Side-chain swaps in a minibinder against YgiN

The target is the bacterial quinol monooxygenase YgiN: MAQRLTVEFFVKAGMEADFEALALPAAARVRADDPGCLQYHFFHALGDSTKYVLVEAWDTAENLAAHGASPAIAGMRELGPLLAERSILHRYED

The starting binder is a helical protein of 94 residues: SKKYLKIVRKLYEDLEEILEEEELSPEEIEEIHDEISAKYLKYLKKEEIPEEVKEIIANFLSYLYWVYRGIVSFEEVKEDLEELRDKAKEILER

Co-folded model of the target and the binder:
């Protein structure tokens, strides 16, 4: 069953470039390397430089779970110190 | 059917163990995620494992991943982890 989720990130003002330096290469690696990845893109809010949304889609829950152990996301926990507040995750099922 | 019950028993025990923790750092959660992944990720691709067991494994791994990524806190997933433990217990008691 396909897994769809969004993650809203609220980045500390002035740390947008640092966030993108970690997040965008990881997203590219996920799209290239993680089996079952149907979508993995960051979107940036128009008019608010500090807000990003990661939009994800996975063909199965198995592949989503495997993504969490993937080398593609190495260093992603380093995003935490760049955030002004906790992210918001929403899951949807097809 | 007999083999997968050993897996469910181990899942129940691992869920009980993590739920007894009051606080876990992101680094500790990442270590737990790696341990749980090494134990159970392989079963997600095995046809002889019931889907409800695979769902417990996949959700367990995803919740841990989201915590160590800083997306949600361990506190926020405790109720979800309790639900997974209760599902495992229900399967064992059939």
């Amino acid at each position: 069953m396909a897994q769809r989720l969004t993650v809203e990130f609220f980045v500390k003002a002035g740390m947008e470039a640092d966030f993108e330096a970690l997040a965008l290469p990881a997203a590219a690696r996920v799209r290239a390397d993680d089996p079952g990845c149907l979508q993995y893109h960051f979107f940036h809010a128009l008019g608010d430089s500090t807000k990003y949304v990661l939009v994800e889609a996975w063909d199965t829950a198995e592949n989503l779970a495997a993504h969490g152990a993937s080398p593609a996301i190495a260093g992603m926990r380093e995003l935490g110190p760049l955030l002004a507040e906790r992210s918001i995750l929403h899951r949807y099922e097809d | 059917s007999k083999k997968y019950l050993k897996i469910v028993r181990k899942l129940y025990e691992d869920l009980e163990e993590i739920l007894e923790e009051e606080e876990l750092s992101p680094e500790e959660i990442e270590e737990i995620h790696d341990e749980i992944s090494a134990k159970y990720l392989k079963y997600l691709k095995k046809e002889e494992i019931p889907e409800e067991v695979k769902e417990i494994i996949a959700n367990f791994l995803s919740y841990l991943y989201w915590v160590y990524r800083g997306i949600v806190s361990f506190e926020e997933v405790k109720e979800d982890l309790e639900e997974l433990r209760d599902k495992a217990k229900e399967i064992l008691e059939r």

The site spans a helical stretch of the target from A61 to R77, the strand residues V7, F9, E56, I88, L89 and R91, and the loop residues R86 and S87. The binder meets it mainly with helices 2 and 3 and the loop that follows. All structures and binding changes here are computational predictions rather than observations. Each step makes one or more swaps in the template, the best binder so far, and is compared with it.

1. L44E replaces a leucine in binder helix 2 that rests against target E62. The swap is predicted to diminish binding sharply, and the binder can no longer be placed reliably. A carboxylate probably both loses the nonpolar contact and repels the target glutamate.

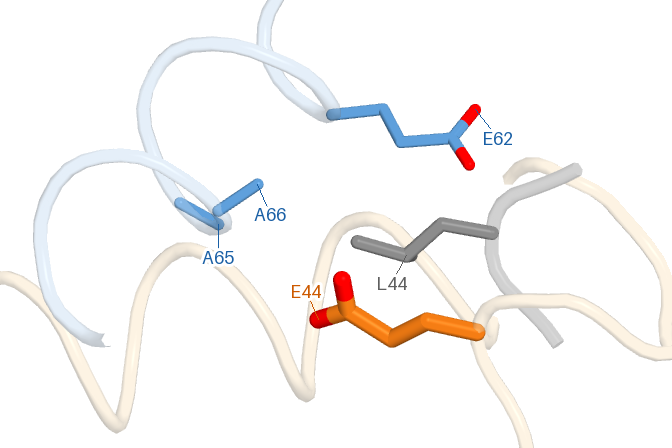
L44E near target E62, A65 and A66, with the old side chain gray, the new one orange and target residues blue. These views use one predicted model apiece and draw its polar contacts as dashes; the description keeps to bonds found in a majority of the models.

2. E27Q+L44P+W66F changes a glutamate with no lasting target contact, the same leucine, and a tryptophan lying against target L89 and R91. A large reduction in affinity is expected, with no dependable model of the complex. Proline may distort helix 2, though the three effects cannot be separated.

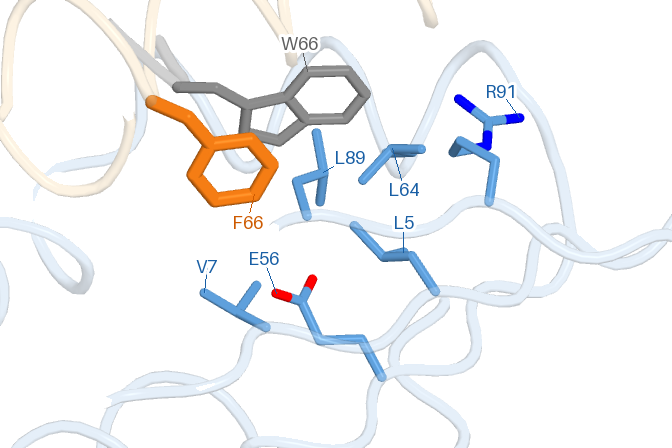
W66F among target L5, V7, L64, L89 and R91.

3. R69F replaces a helix 3 arginine that touches target M76. Predicted binding is essentially unchanged, so the starting binder remains the template. The phenylalanine also touches M76, and binder Y68 gains contact with target R77. Either side chain seems able to supply a nonpolar surface for the methionine.

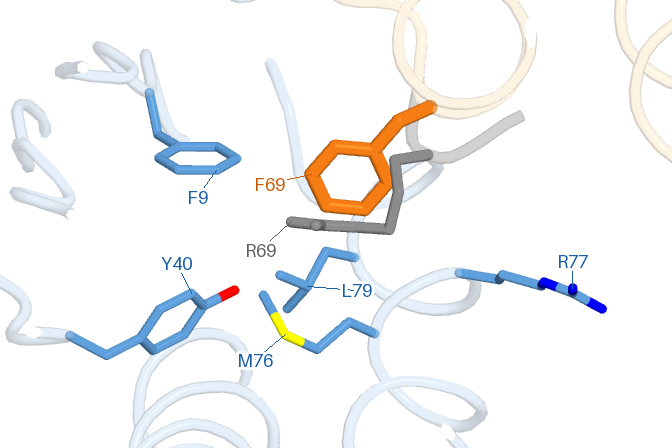
R69F near target F9, M76 and R77.

4. H33P+Y63R+S73R alters a histidine lying against target A69 and two residues that only graze target R91 and R86, respectively. The set is expected to reduce affinity, and the binder's placement becomes uncertain. A proline within helix 2 and new positive charges near target arginines are both plausible causes.

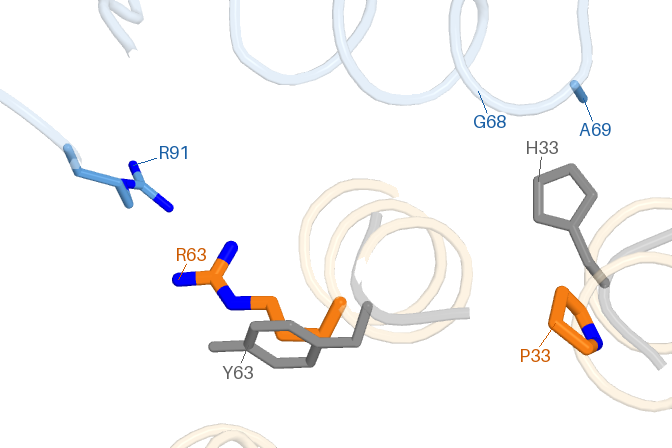
H33P and Y63R with target G68, A69 and R91.

5. E27L+E30K+K45Y changes the glutamate that forms a salt bridge with target R77, binder E30, along with two residues lacking persistent target contacts. Binding is predicted to diminish, and no trustworthy complex emerges. Reversing the charge opposite R77 is the likeliest explanation, but it is not tested alone.

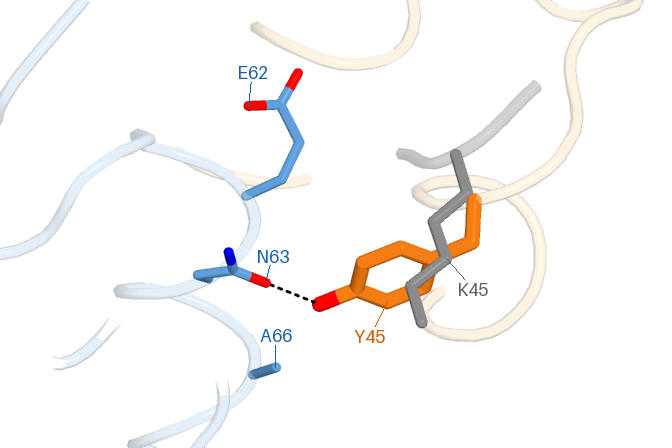
K45Y near target E62, N63 and A66.

6. Y65R replaces a helix 3 tyrosine whose ring lies against target G68 and I73. Expected affinity is greatly reduced, and the binding geometry is unresolved. Glycine leaves the target backbone open to a flat ring, a fit that a flexible, charged arginine probably cannot reproduce.

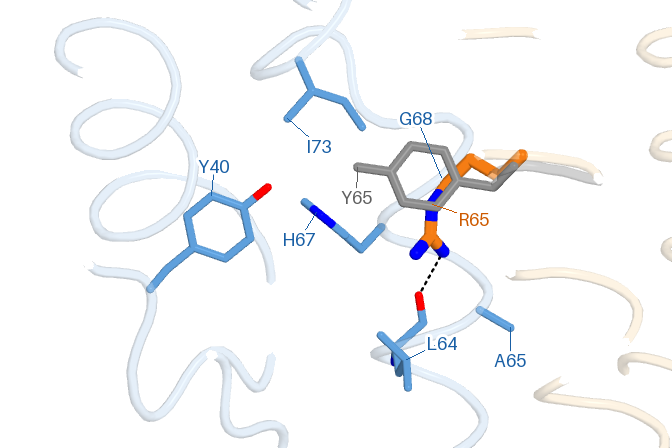
Y65R near target H67, G68 and I73.

7. S37F+S73W puts large aromatics in place of serines that brush target A69 and R86, respectively. The pair is predicted to diminish binding, leaving no reliable arrangement to inspect. One or both sites may lack room for a ring.

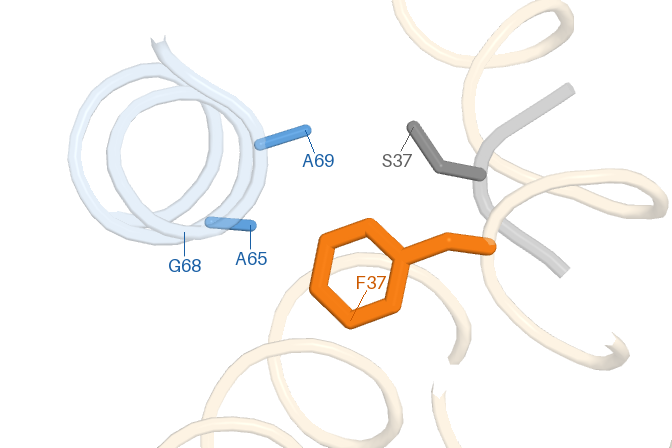
S37F facing target A65, G68 and A69.

8. I36L+W66F+I71Y changes an isoleucine with no regular target contact, the tryptophan against target L89 and R91, and a loop isoleucine touching target V7 and L89. Together they are expected to enhance affinity greatly, and this design becomes the template. Binder L36 stays out of the interface, F66 keeps both of the tryptophan's partners, and Y71 adds target S87 to V7 and L89. Fuller coverage of the strands may explain the gain, although no single swap can be credited. Evidently W66F, also part of step 2, is tolerated in this company.

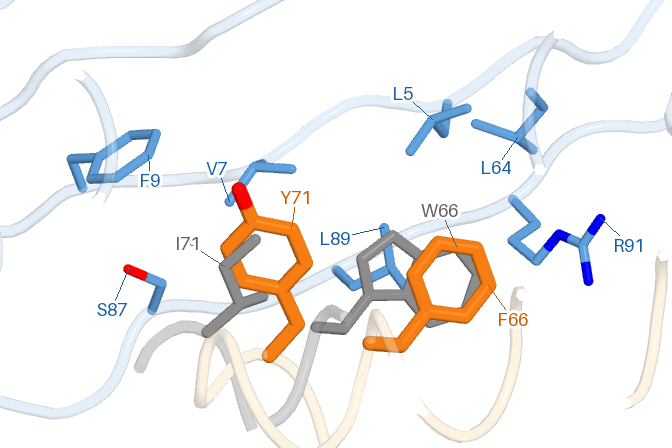
I71Y and W66F over target V7, F9, S87, L89 and R91.

9. S62F enlarges a helix 3 serine that skims target A61, L64 and A65. The model predicts that binding diminishes steeply. The new ring reaches target L5, L64, L89 and R91, while binder N59 gains a hydrogen bond to R91. However, binder F66 loses R91, and binder Y71 trades target S87 and L89 for F9. The added bulk appears to displace neighbors that were already well seated.

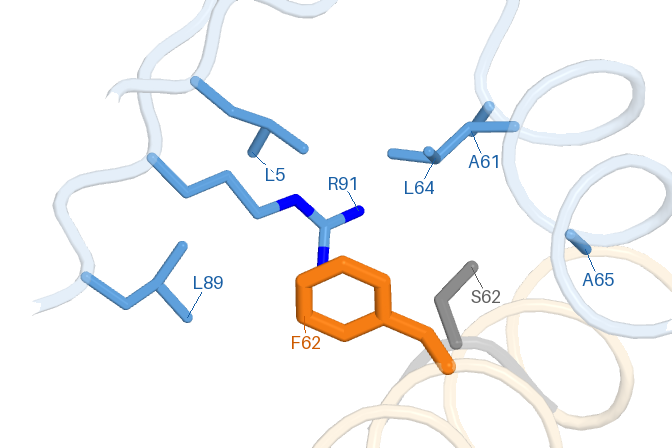
S62F among target L5, A61, L64, A65, L89 and R91.

10. E35K reverses the charge of a helix 2 residue that has no sustained contact with the target. It is predicted to boost binding and joins the template. The lysine makes no lasting contact either, though binder A58 now touches target E62 and binder Y71 exchanges target S87 for F9. These shifts do not clearly explain the gain. Both proteins are acidic overall, so weaker long-range repulsion is one possibility.

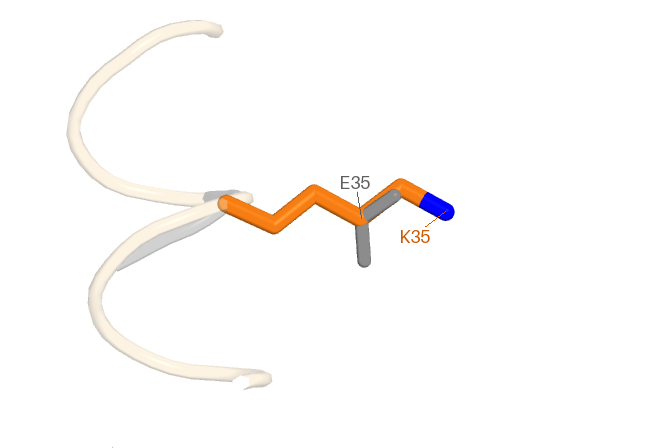
E35K, with no target residue close enough to be drawn.

11. Y65R+Y68E+E76F changes three interface residues. In the current template, binder Y65 hydrogen-bonds to target H67 and lies against H67, G68 and I73. Binder Y68 touches target R77 and hydrogen-bonds to it and to the G68 backbone, while binder E76 forms a salt bridge with target R86. The combination is expected to reduce affinity severely and yields no credible complex. Given step 6, Y65R may be sufficient, leaving the other swaps unjudged.

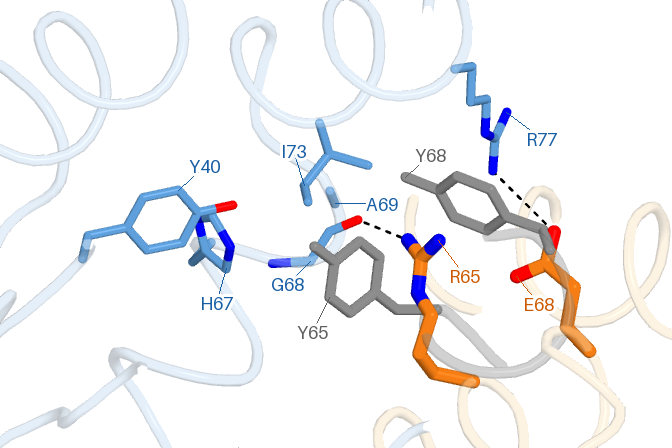
Y65R and Y68E near target H67, G68, I73 and R77.

12. R69P+E76L replaces the arginine that touches target M76 and now hydrogen-bonds to its backbone, plus the glutamate paired with target R86. Predicted binding is much diminished. Neither new residue maintains a target contact, and binder A58 loses target E62. The lost interactions probably matter, and proline may also disturb the end of helix 3.

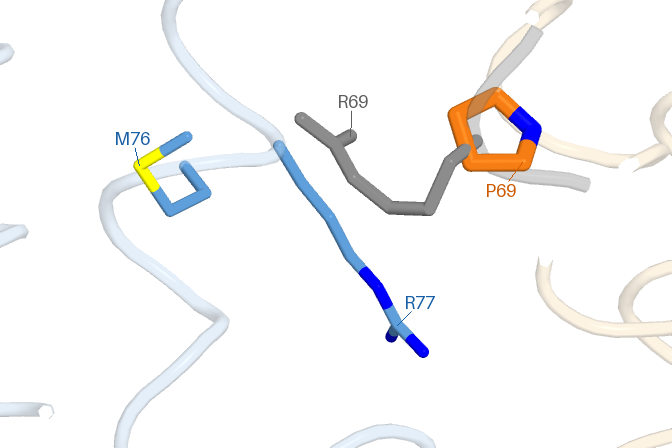
R69P near target M76 and R77.

13. Y71H changes only the loop tyrosine that covers target V7, F9 and L89. This is expected to reduce affinity substantially. Histidine retains V7 and L89 and hydrogen-bonds to target S87, but it loses F9. Binder A58, Y68 and V72 also lose contacts with target E62, R77 and L89, respectively. A smaller, more polar ring seems a poor match for this hydrophobic patch, even with a new hydrogen bond.

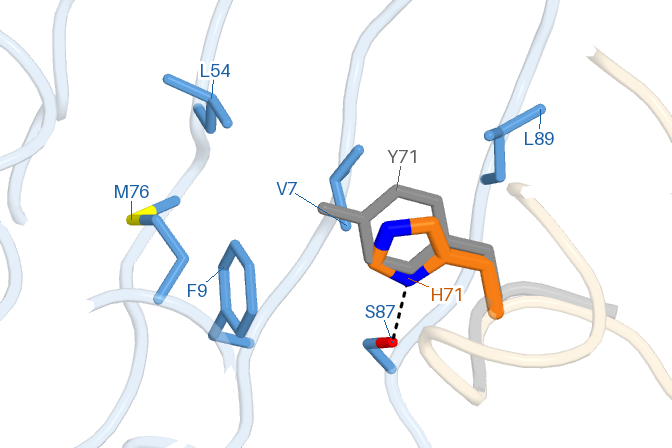
Y71H near target V7, F9, S87 and L89.

14. H33F+Y71G replaces the histidine against target A69 and the same tyrosine over V7, F9 and L89. The pair is predicted to diminish binding heavily. Binder F33 meets target G68 instead, and G71 hardly reaches L89. In the shifted complex, binder P26 and Y68 engage target R86 and binder F66 reaches target L64, but binder Y65 loses H67 and Y68 loses its bond to G68. Uncovering the hydrophobic patch is a likely contributor.

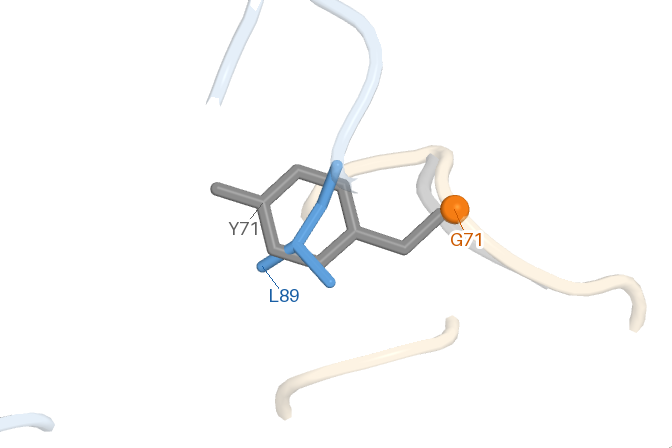
Y71G near target L89, with the old binder laid onto the new pose.

15. H33Y+Y71F changes the same two residues, which touch target A69 and the V7, F9 and L89 patch. Affinity is expected to be strongly reduced. Binder Y33 hydrogen-bonds to the backbone of target G68 and A69, and F71 keeps the patch while adding S87. Binder K54 and F66 gain target E62 and L5, respectively, but binder Y65 loses its hydrogen bond to H67. The contacts hardly account for so large a loss, which could stem from the bulkier residue 33 or the missing hydroxyl at 71.

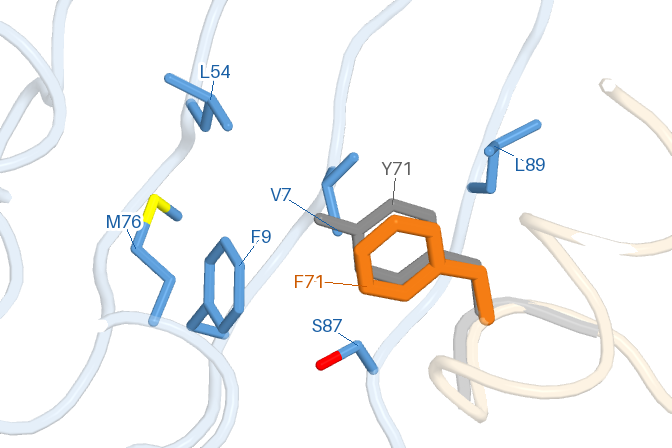
Y71F near target V7, F9, S87 and L89.

16. Y68A+R69F replaces the tyrosine hydrogen-bonded to target G68 and R77 and the arginine that engages target M76. The pair is expected to enhance affinity, and both swaps are kept. Binder A68 has no persistent target contact, whereas F69 spreads across target I73, M76 and R77. Binder E30 now also lies against R77, while binder V72 loses target L89. Since R69F alone was neutral in step 3, trimming its neighbor may give the ring room to settle, although the template has also changed since then.

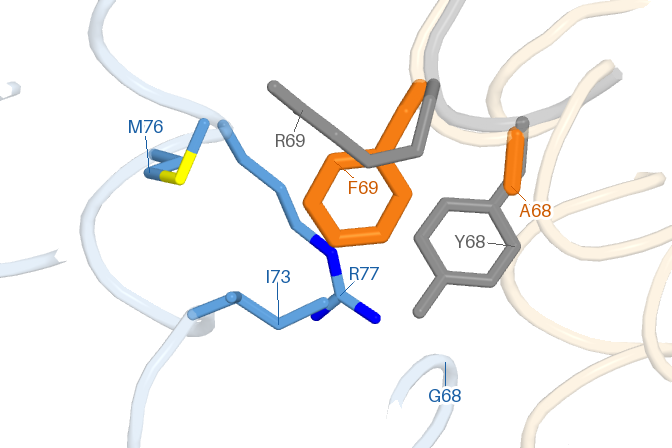
R69F and Y68A near target G68, I73, M76 and R77.

The best design is that of step 16, carrying E35K+I36L+W66F+Y68A+R69F+I71Y. Its interface is modelled with confidence, and it is predicted to bind far more strongly than the starting binder.

Its sequence is: SKKYLKIVRKLYEDLEEILEEEELSPEEIEEIHDKLSAKYLKYLKKEEIPEEVKEIIANFLSYLYFVAFGYVSFEEVKEDLEELRDKAKEILER

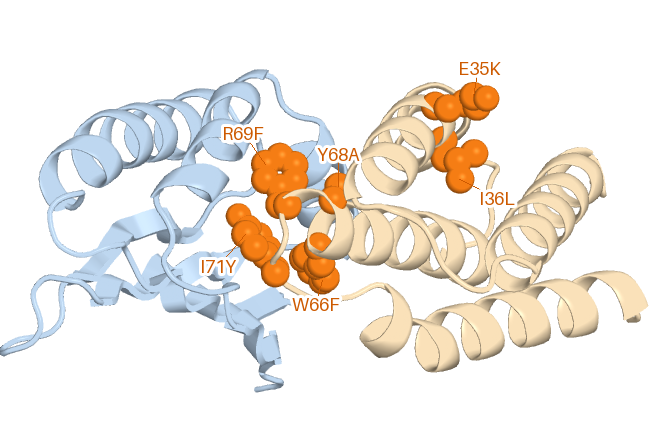
The whole final complex, with the target pale blue, the binder pale orange and side chains that differ from the start as orange spheres.

For this target, the predictions favor a set of binder aromatics: Y65 against target H67, G68 and I73, Y71 over target V7, F9 and L89, F66 against target L89 and R91, and F69 across target I73, M76 and R77. The two tyrosines have the clearest support, each from a single swap. The phenylalanines arrive only in combinations, F69 alongside a small residue at 68.

Around these rings, the favored binder offers acids to the target's arginines, with E30 and D34 pairing with R77 and E76 with R86. Binder H33, L41, L44 and A58 cover target A69, A66, E62 and A61, respectively, and lysine is preferred to glutamate at binder position 35, outside the interface. Binder E51 remains close to the like charge of target E62, a pairing left untested.

The predictions argue against glutamate at binder position 44, a bulky ring at 62, arginine at 65 and histidine at 71. Less certainly, because the swaps come in groups, they discourage helix prolines, replacement of H33 and loss of the salt bridges. Additional contacts appear to be of little use when they unseat the rings already in place.